The target is Immunity protein 30.

Target sequence: MRLIFSIMTEENEKTKETAVITAMAKFLSEIWFVDDFRDHPEYLSEIFETILLTEMGNDQDLRIRMINSIRTSKMLAETLGSFSDMEINNACRKIMNA

Starting binder sequence: PSREELEKDLKYYKASYATAMKGLKDLNKLLKKIKKAPADGLVNKRVKAAAIKATKKAIENVEKYIALLEFLIEETEKALAA

Predicted starting complex, target first:
Amino acid sequence: MRLIFSIMTEENEKTKETAVITAMAKFLSEIWFVDDFRDHPEYLSEIFETILLTEMGNDQDLRIRMINSIRTSKMLAETLGSFSDMEINNACRKIMNA
Amino acid sequence: PSREELEKDLKYYKASYATAMKGLKDLNKLLKKIKKAPADGLVNKRVKAAAIKATKKAIENVEKYIALLEFLIEETEKALAA
């Protein structure tokens, strides 16, 4: 009984891991190729600069949140941008076709 | 690559193409909407200009992707016909 539940649990975890990895590949492909995430950190920076011209720009919590959003966006864009578009496309295709 | 692998690749590229074409259509609609939006004052004019710039760059990016997919679809179909 316990061994059968353990095997079933292990197979369910692999299926969930594959589903997560597939969803990540689909998401990354779409944000990179369809939604232009390469340029997203620049867009956020331009929005933040504009906000700084208003009274909202005096809100310290907002400044911190905007800086953190820009940093996180940069981390992702730089990670994906270290690969060619063909390398990203091939990797996503292979994962999706697995 | 096997015929089965090529058929999986072709299906993937065609699905990606359909998604990219829908994205391009949506971006063109968005650009028209942004250009029509009123923009009174310096802050609103900067926001409108940034939105137009961002949308135009996104259109360029997805058009480049569409061209890549058209090439990959054609090459995959040639391989299946061989």

All structures and effects on binding described here are computed predictions, not measurements.

## Variant 1: V62L

V62, on the binder's second helix, rests against the target's V34. What happens when V62L lengthens this hydrophobic side chain by a carbon?

Result: The mutation is predicted to be harmful, and the starting design stays in place. The variant has no reliable bound structure, so its contacts are unknown. Valine may already fill the space beside the target's V34, leaving little room for leucine.

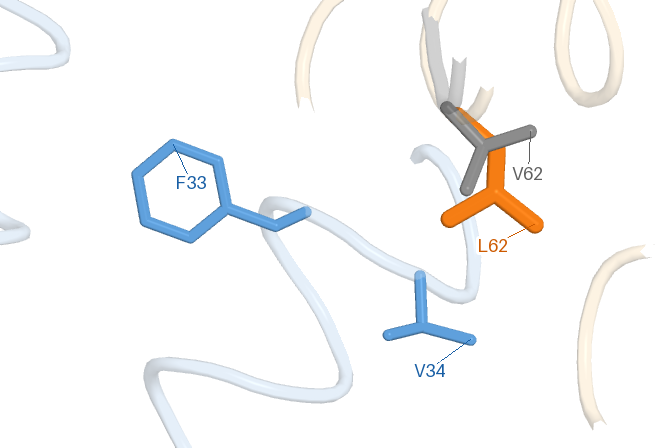
V62L beside the target's F33 and V34, with the old side chain in gray, the new one in orange and target residues in blue. Throughout, dashed lines are the polar contacts of just the one model drawn; some don't hold up in repeat predictions, and the text doesn't count them.

## Variant 2: A54M

The binder's A54, also on the second helix, touches the target's Y43 and hydrogen-bonds to it through its own backbone. How does the long, flexible side chain of A54M fare here?

Result: A54M is predicted to be harmless, but it offers no clear gain and is not kept. M54 still lies against the target's Y43, while the hydrogen bond is gone. The extra hydrophobic surface may roughly make up for that loss.

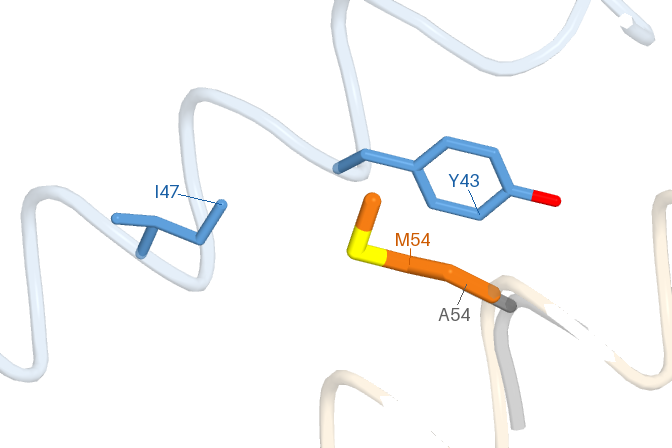
A54M with the target's Y43 and I47.

## Variant 3: Y65L

On the binder's second helix, Y65 lies against the target's F33 and V34. What does Y65L do by trading the aromatic ring for a smaller aliphatic group?

Result: This trade is predicted to be very harmful, so tyrosine stays. The variant cannot be placed on the target with confidence. A broad, flat ring probably covers these hydrophobic residues in a way that leucine cannot.

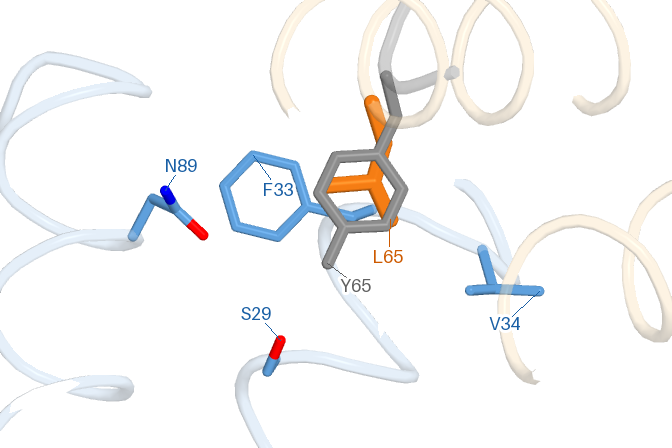
Y65L laid onto the earlier design's pose, near the target's S29, F33, V34 and N89.

## Variant 4: G23I

G23 sits in the binder's first helix and only grazes the target's V34. What if G23I puts a branched hydrophobic side chain where there was none?

Result: G23I is predicted to be strongly harmful and is dropped. No dependable complex emerges to show why. Glycine may mark a spot where the helix passes too close to its neighbors to admit an isoleucine.

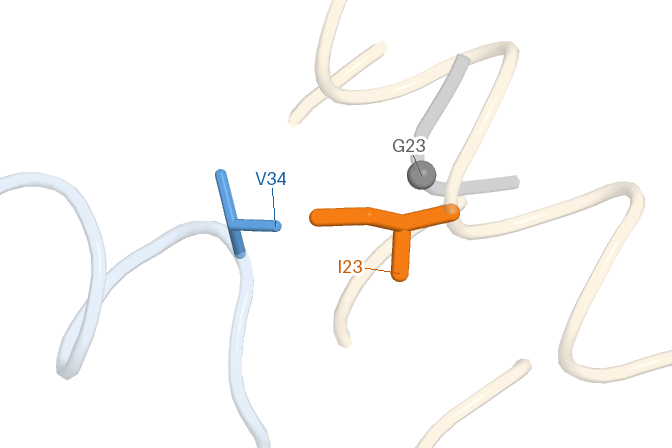
G23I next to the target's V34.

## Variant 5: K8E

Near the start of the binder's first helix, K8 makes light contact with the target's N97. How does reversing its charge with K8E affect the design?

Result: The reversal is predicted to be very harmful, and lysine is retained. The binding arrangement becomes uncertain, and the faint original contact does not explain so large an effect. One possibility is that glutamate is repelled by the negatively charged end of the target chain, just past N97.

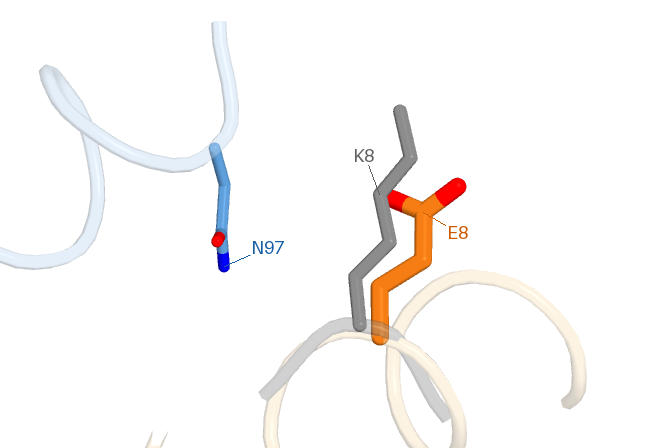
K8E overlaid on the earlier design's pose, with the target's N97.

## Variant 6: V43A

V43, early in the binder's second helix, leans on the target's T54. Does trimming it to a methyl group with V43A make a difference?

Result: The trim is predicted to be harmless, leaving the design about level, and V43 is carried forward. A43 only brushes the target's T50 and T54. Since the thinner contact makes so little difference, this end of the interface probably depends little on valine's bulk.

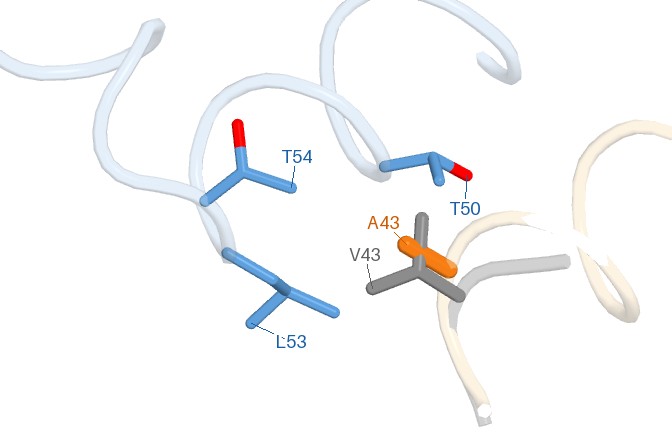
V43A facing the target's T50, L53 and T54.

## Variant 7: R46M

One turn along the same binder helix, R46 lies against the target's L53. R46M keeps a long side chain but removes the positive charge. What follows?

Result: R46M is predicted to be highly harmful and is set aside, with no trustworthy bound structure. The contact with the target's L53 does not account for this, since methionine should suit a leucine neighbor. Arginine's charge may matter because that target helix carries acidic residues, including E46 and E49.

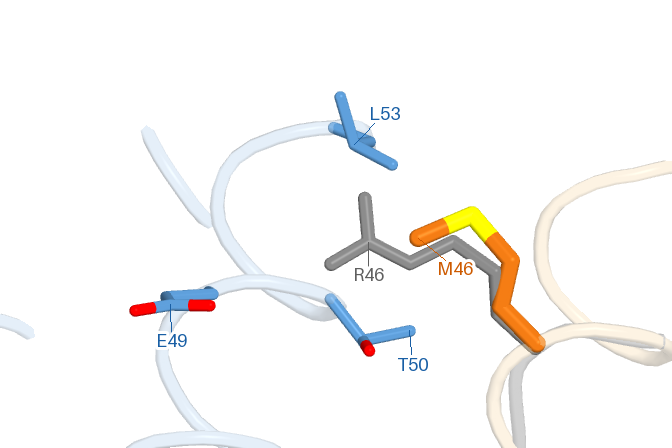
R46M placed on the earlier design's pose, beside the target's E49, T50 and L53.

## Variant 8: A58L

A58, midway along the binder's second helix, is just within reach of the target's D36 and Y43. What comes of extending it with A58L?

Result: Leucine here is predicted to be very harmful, so alanine remains. The computation settles on no convincing complex. A bulky nonpolar group might crowd the target's loop at D36 or cut its carboxylate off from water.

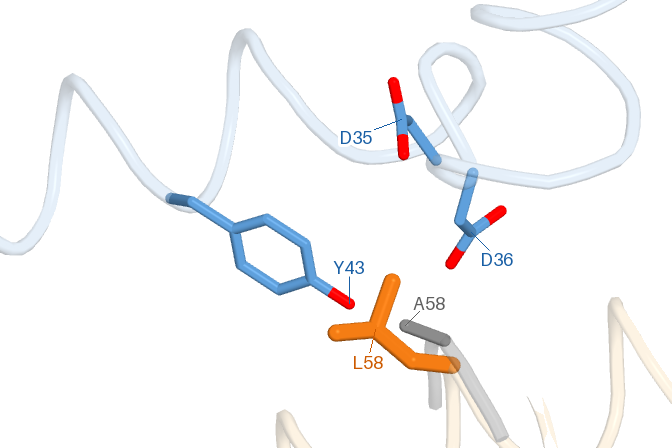
A58L with the target's D35, D36 and Y43.

## Variant 9: D9P

D9, on the binder's first helix, sits against the target's R93, forms a salt bridge with it and hydrogen-bonds to the target's N97. What is the effect of D9P?

Result: The mutation is predicted to be severely harmful and is discarded. There is no reliable pose to inspect, but proline's side chain can form neither a salt bridge nor a hydrogen bond. It may also distort the helix, and this variant cannot separate those costs.

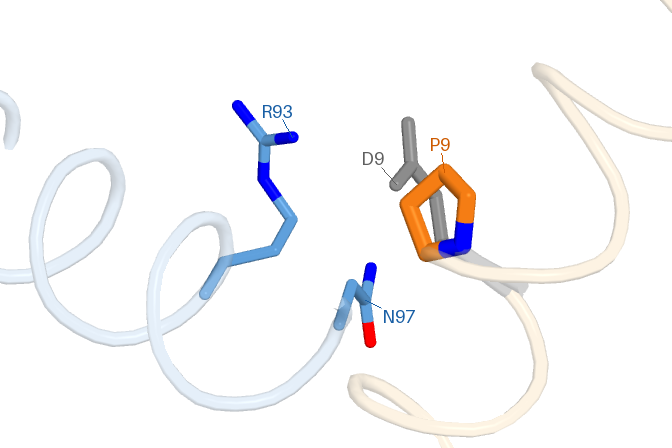
D9P laid onto the earlier design's pose, with the target's R93 and N97.

## Variant 10: Y65K

Y65K replaces the binder's ring against the target's F33 and V34 with a flexible chain ending in a positive charge. How does lysine compare with tyrosine?

Result: Lysine is predicted to be very harmful, and the starting design is still the best design so far. How the variant would bind is unclear. As with leucine, losing the ring is the likely cause, and a charge beside hydrophobic residues could add to the cost.

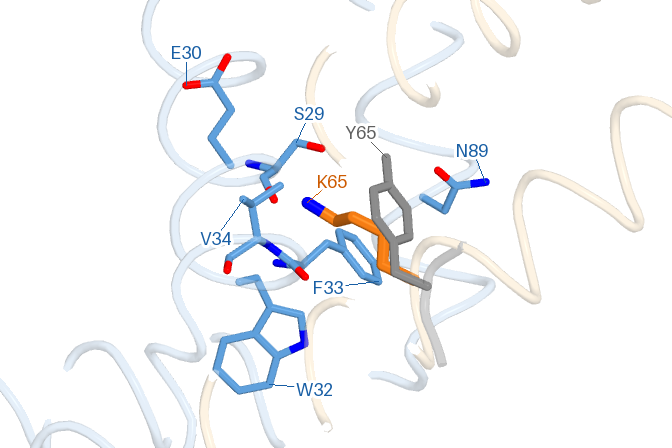
Y65K overlaid on the earlier design's pose, among the target's S29, E30, W32, F33, V34 and N89.

## Variant 11: A50I

The binder's A50, on the second helix, makes only glancing contact with the target's E46. What happens when A50I supplies a larger, branched side chain?

Result: A50I is predicted to be very helpful, and this variant becomes the best design so far. I50 nestles against the target's Y43, E46 and I47. Nearby, the binder's V43 and R46 now meet the target's T50, and its K53 meets the target's Y43. Farther away, the binder's N61 loses its hydrogen bond to the target's F33 backbone and its contact with D36. Isoleucine probably fills a gap that alanine leaves open, seating the binder more snugly along the target helix.

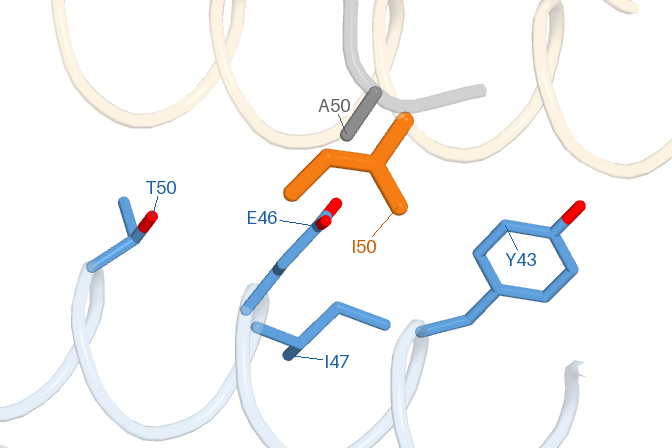
A50I with the target's Y43, E46, I47 and T50.

## Variant 12: Y65V

With I50 in place, the binder's Y65 still covers the target's F33 and V34. What does the compact hydrophobic side chain of Y65V do in this setting?

Result: Compared with the best design so far, Y65V is predicted to be strongly harmful, and it is not kept. No credible binding arrangement is found. Valine is probably too short to span the surface that the ring covers.

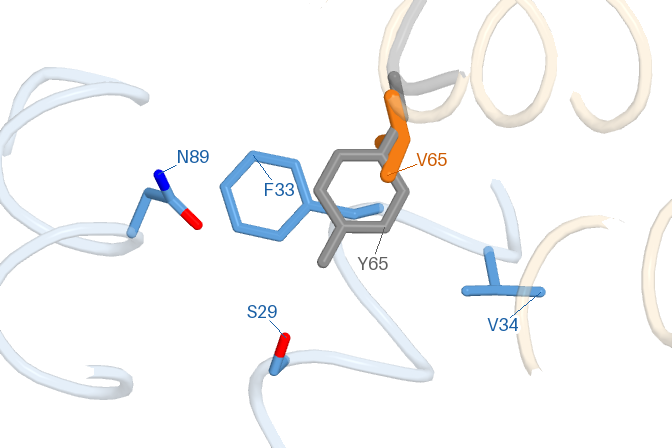
Y65V placed on the earlier design's pose, near the target's S29, F33, V34 and N89.

## Variant 13: A20L

A20, on the binder's first helix, lightly touches the target's V34. How does the design respond when A20L adds hydrophobic bulk there?

Result: The added bulk is predicted to be very harmful, so A20 stays. The complex is too uncertain to read contacts from. Together with V62L and G23I, this suggests that the binder has little spare room close to the target's V34.

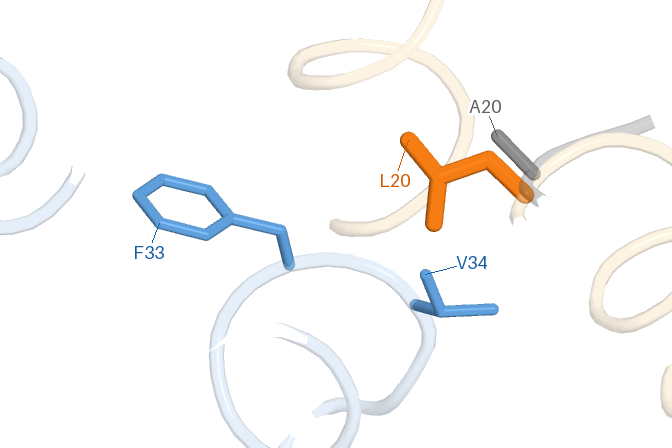
A20L laid onto the earlier design's pose, beside the target's F33 and V34.

## Variant 14: N61S

In the best design so far, N61 on the binder's second helix hydrogen-bonds to the target's backbone at W32 and D35. What changes with N61S, which is still polar but shorter?

Result: N61S is predicted to be highly harmful and is left behind. S61 touches the target's D36 but makes neither backbone hydrogen bond, and the binder's A58 loses its contact with the target's D35. Serine seems to lack the reach of asparagine's amide, which can donate and accept hydrogen bonds through separate atoms.

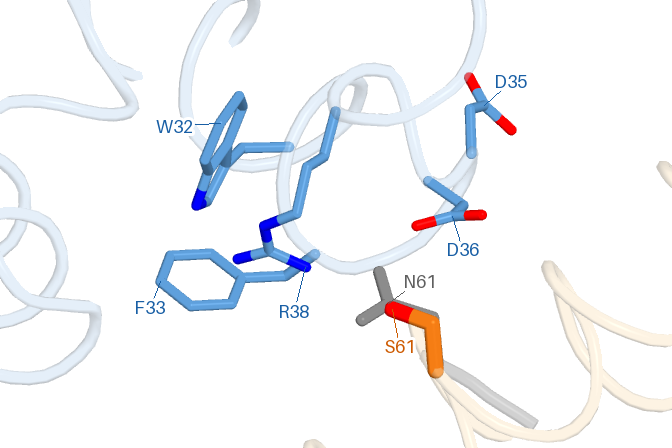
N61S with the target's W32, F33, D35, D36 and R38.

## Variant 15: L68M

Farther along the binder's second helix, L68 contacts the target's M86. L68M swaps its branched side chain for a longer, unbranched one. Does the shape matter?

Result: The swap is predicted to be helpful, and M68 joins I50 in the best design so far. M68 keeps the contact with the target's M86 and also reaches N89. The binder's L72 now meets the target's M86 too, while its T19 loses contact with the target's E30. Methionine's flexibility may let this stretch of helix settle more closely against the target.

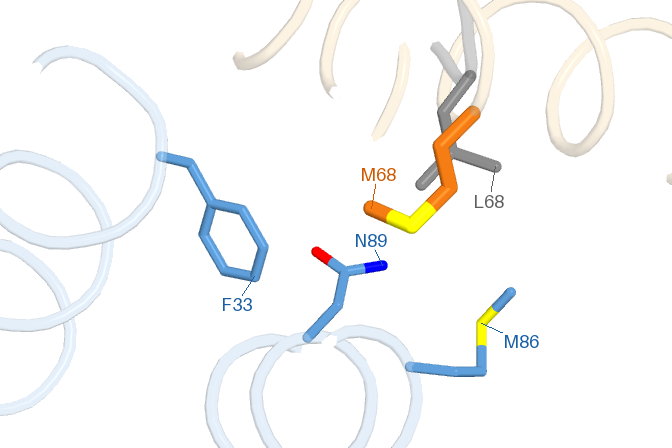
L68M beside the target's F33, M86 and N89.

## Variant 16: N61W

The binder's N61 now hydrogen-bonds to the target's R38 as well as to the backbone of W32 and D35. What happens when N61W puts a large aromatic group in its place?

Result: Tryptophan is predicted to be very harmful, and asparagine is retained. The variant yields no dependable pose. With both a smaller and a larger replacement faring badly, the position probably relies on the particular size and hydrogen-bonding geometry of asparagine.

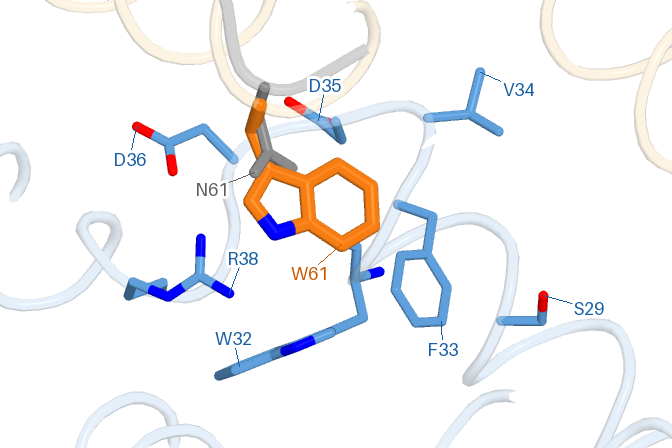
N61W overlaid on the earlier design's pose, with target residues including W32, F33, D35, D36 and R38.

## Variant 17: Y65I

Y65I puts isoleucine, a carbon larger than valine, where the binder's tyrosine meets the target's F33 and V34. How does it fare in the design carrying I50 and M68?

Result: Y65I is predicted to be severely harmful and is not adopted. Its placement on the target is unresolved. Leucine, lysine, valine and isoleucine all lack tyrosine's ring and hydroxyl, so either feature could matter, though the contacts point toward the ring.

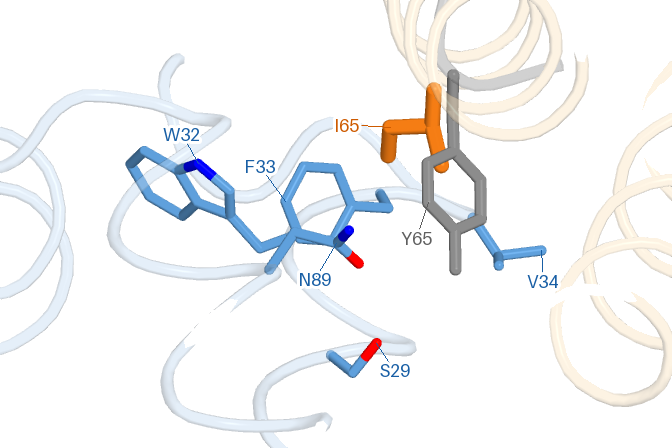
Y65I placed on the earlier design's pose, near the target's S29, W32, F33, V34 and N89.

## Variant 18: D9E

The binder's D9 still pairs with the target's R93 and hydrogen-bonds to the target's N97. D9E preserves the negative charge and moves it one methylene farther out. What does that do?

Result: This modest chemical change is predicted to be very harmful, so D9 stays. No reliable complex is available, but charge alone appears insufficient. Glutamate suits helices well, so the likeliest problem it shares with proline is the loss of a carboxylate held at just the right distance.

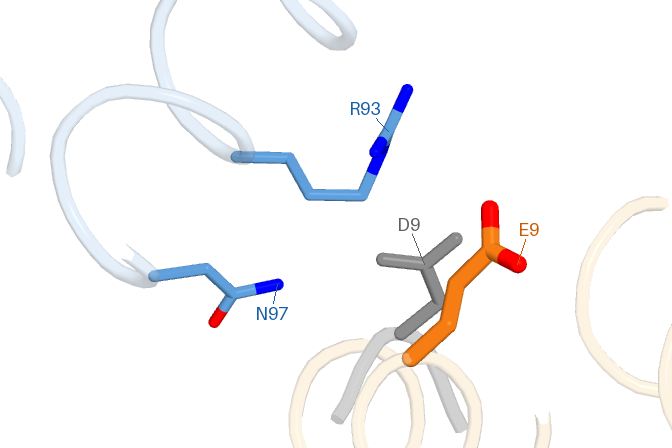
D9E laid onto the earlier design's pose, with the target's R93 and N97.

## Variant 19: L27K

L27, on the binder's first helix, only skims the target's V34. What is the effect of L27K, which brings a longer side chain with a charged tip?

Result: L27K is predicted to be helpful and is carried forward. K27 donates a hydrogen bond to the backbone of the target's V34, something leucine's side chain cannot do. That bond probably explains the gain, and the target's neighboring D35 may also favor a positive charge.

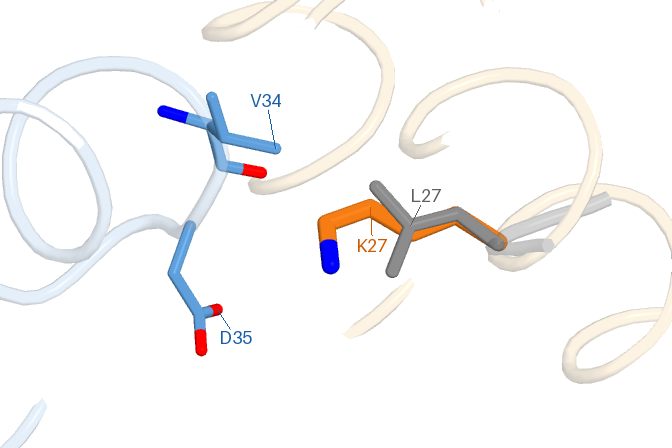
L27K with the target's V34 and D35.

## The final design and what the target wants

The best design overall combines A50I, L68M and L27K. It is predicted to bind far better than the starting design, and its interface is modelled with confidence.

Final binder sequence: PSREELEKDLKYYKASYATAMKGLKDKNKLLKKIKKAPADGLVNKRVKAIAIKATKKAIENVEKYIAMLEFLIEETEKALAA

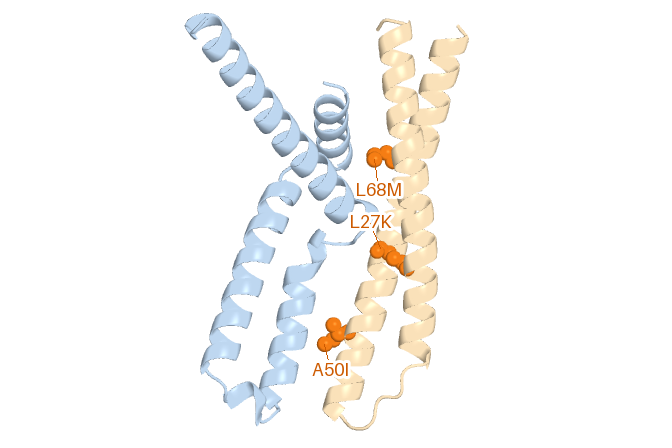
The whole final complex, with the target in pale blue, the binder in pale orange and the side chains from L27K, A50I and L68M as orange spheres.

Around the target's W32 to R38, the predictions favor a close fit. The binder's Y65 covers the target's F33 and V34, with its compact V62 alongside. Its N61 hydrogen-bonds to the target's R38 and, in the final structure, to the backbone of W32 and F33. A lysine at binder position 27 reaches the backbone of the target's V34.

Along the target helix bearing E46 and I47, the predictions favor a substantial hydrophobic side chain at binder position 50, where isoleucine gives the largest gain. The binder's K53 forms salt bridges with the target's E42 and E46, though no variant tests it, and arginine is preferred over methionine at binder position 46. Binder positions 43 and 54 look more forgiving, tolerating alanine and methionine respectively.

Near the target's C-terminus, the predictions favor a flexible methionine at binder position 68 against the target's M86 and N89, a short aspartate at position 9 for the target's R93 and N97, and lysine over glutamate at position 8. The binder's Y12 and Y13, also untested, lie against the target's R93.

The computed outcomes argue against adding hydrophobic bulk at binder positions 20, 23, 58 and 62, giving up the ring of Y65, or changing the reach of D9 and N61. A small residue with a light contact may border a gap, as the binder's A50 seems to, but here such residues more often appear to have no room to grow.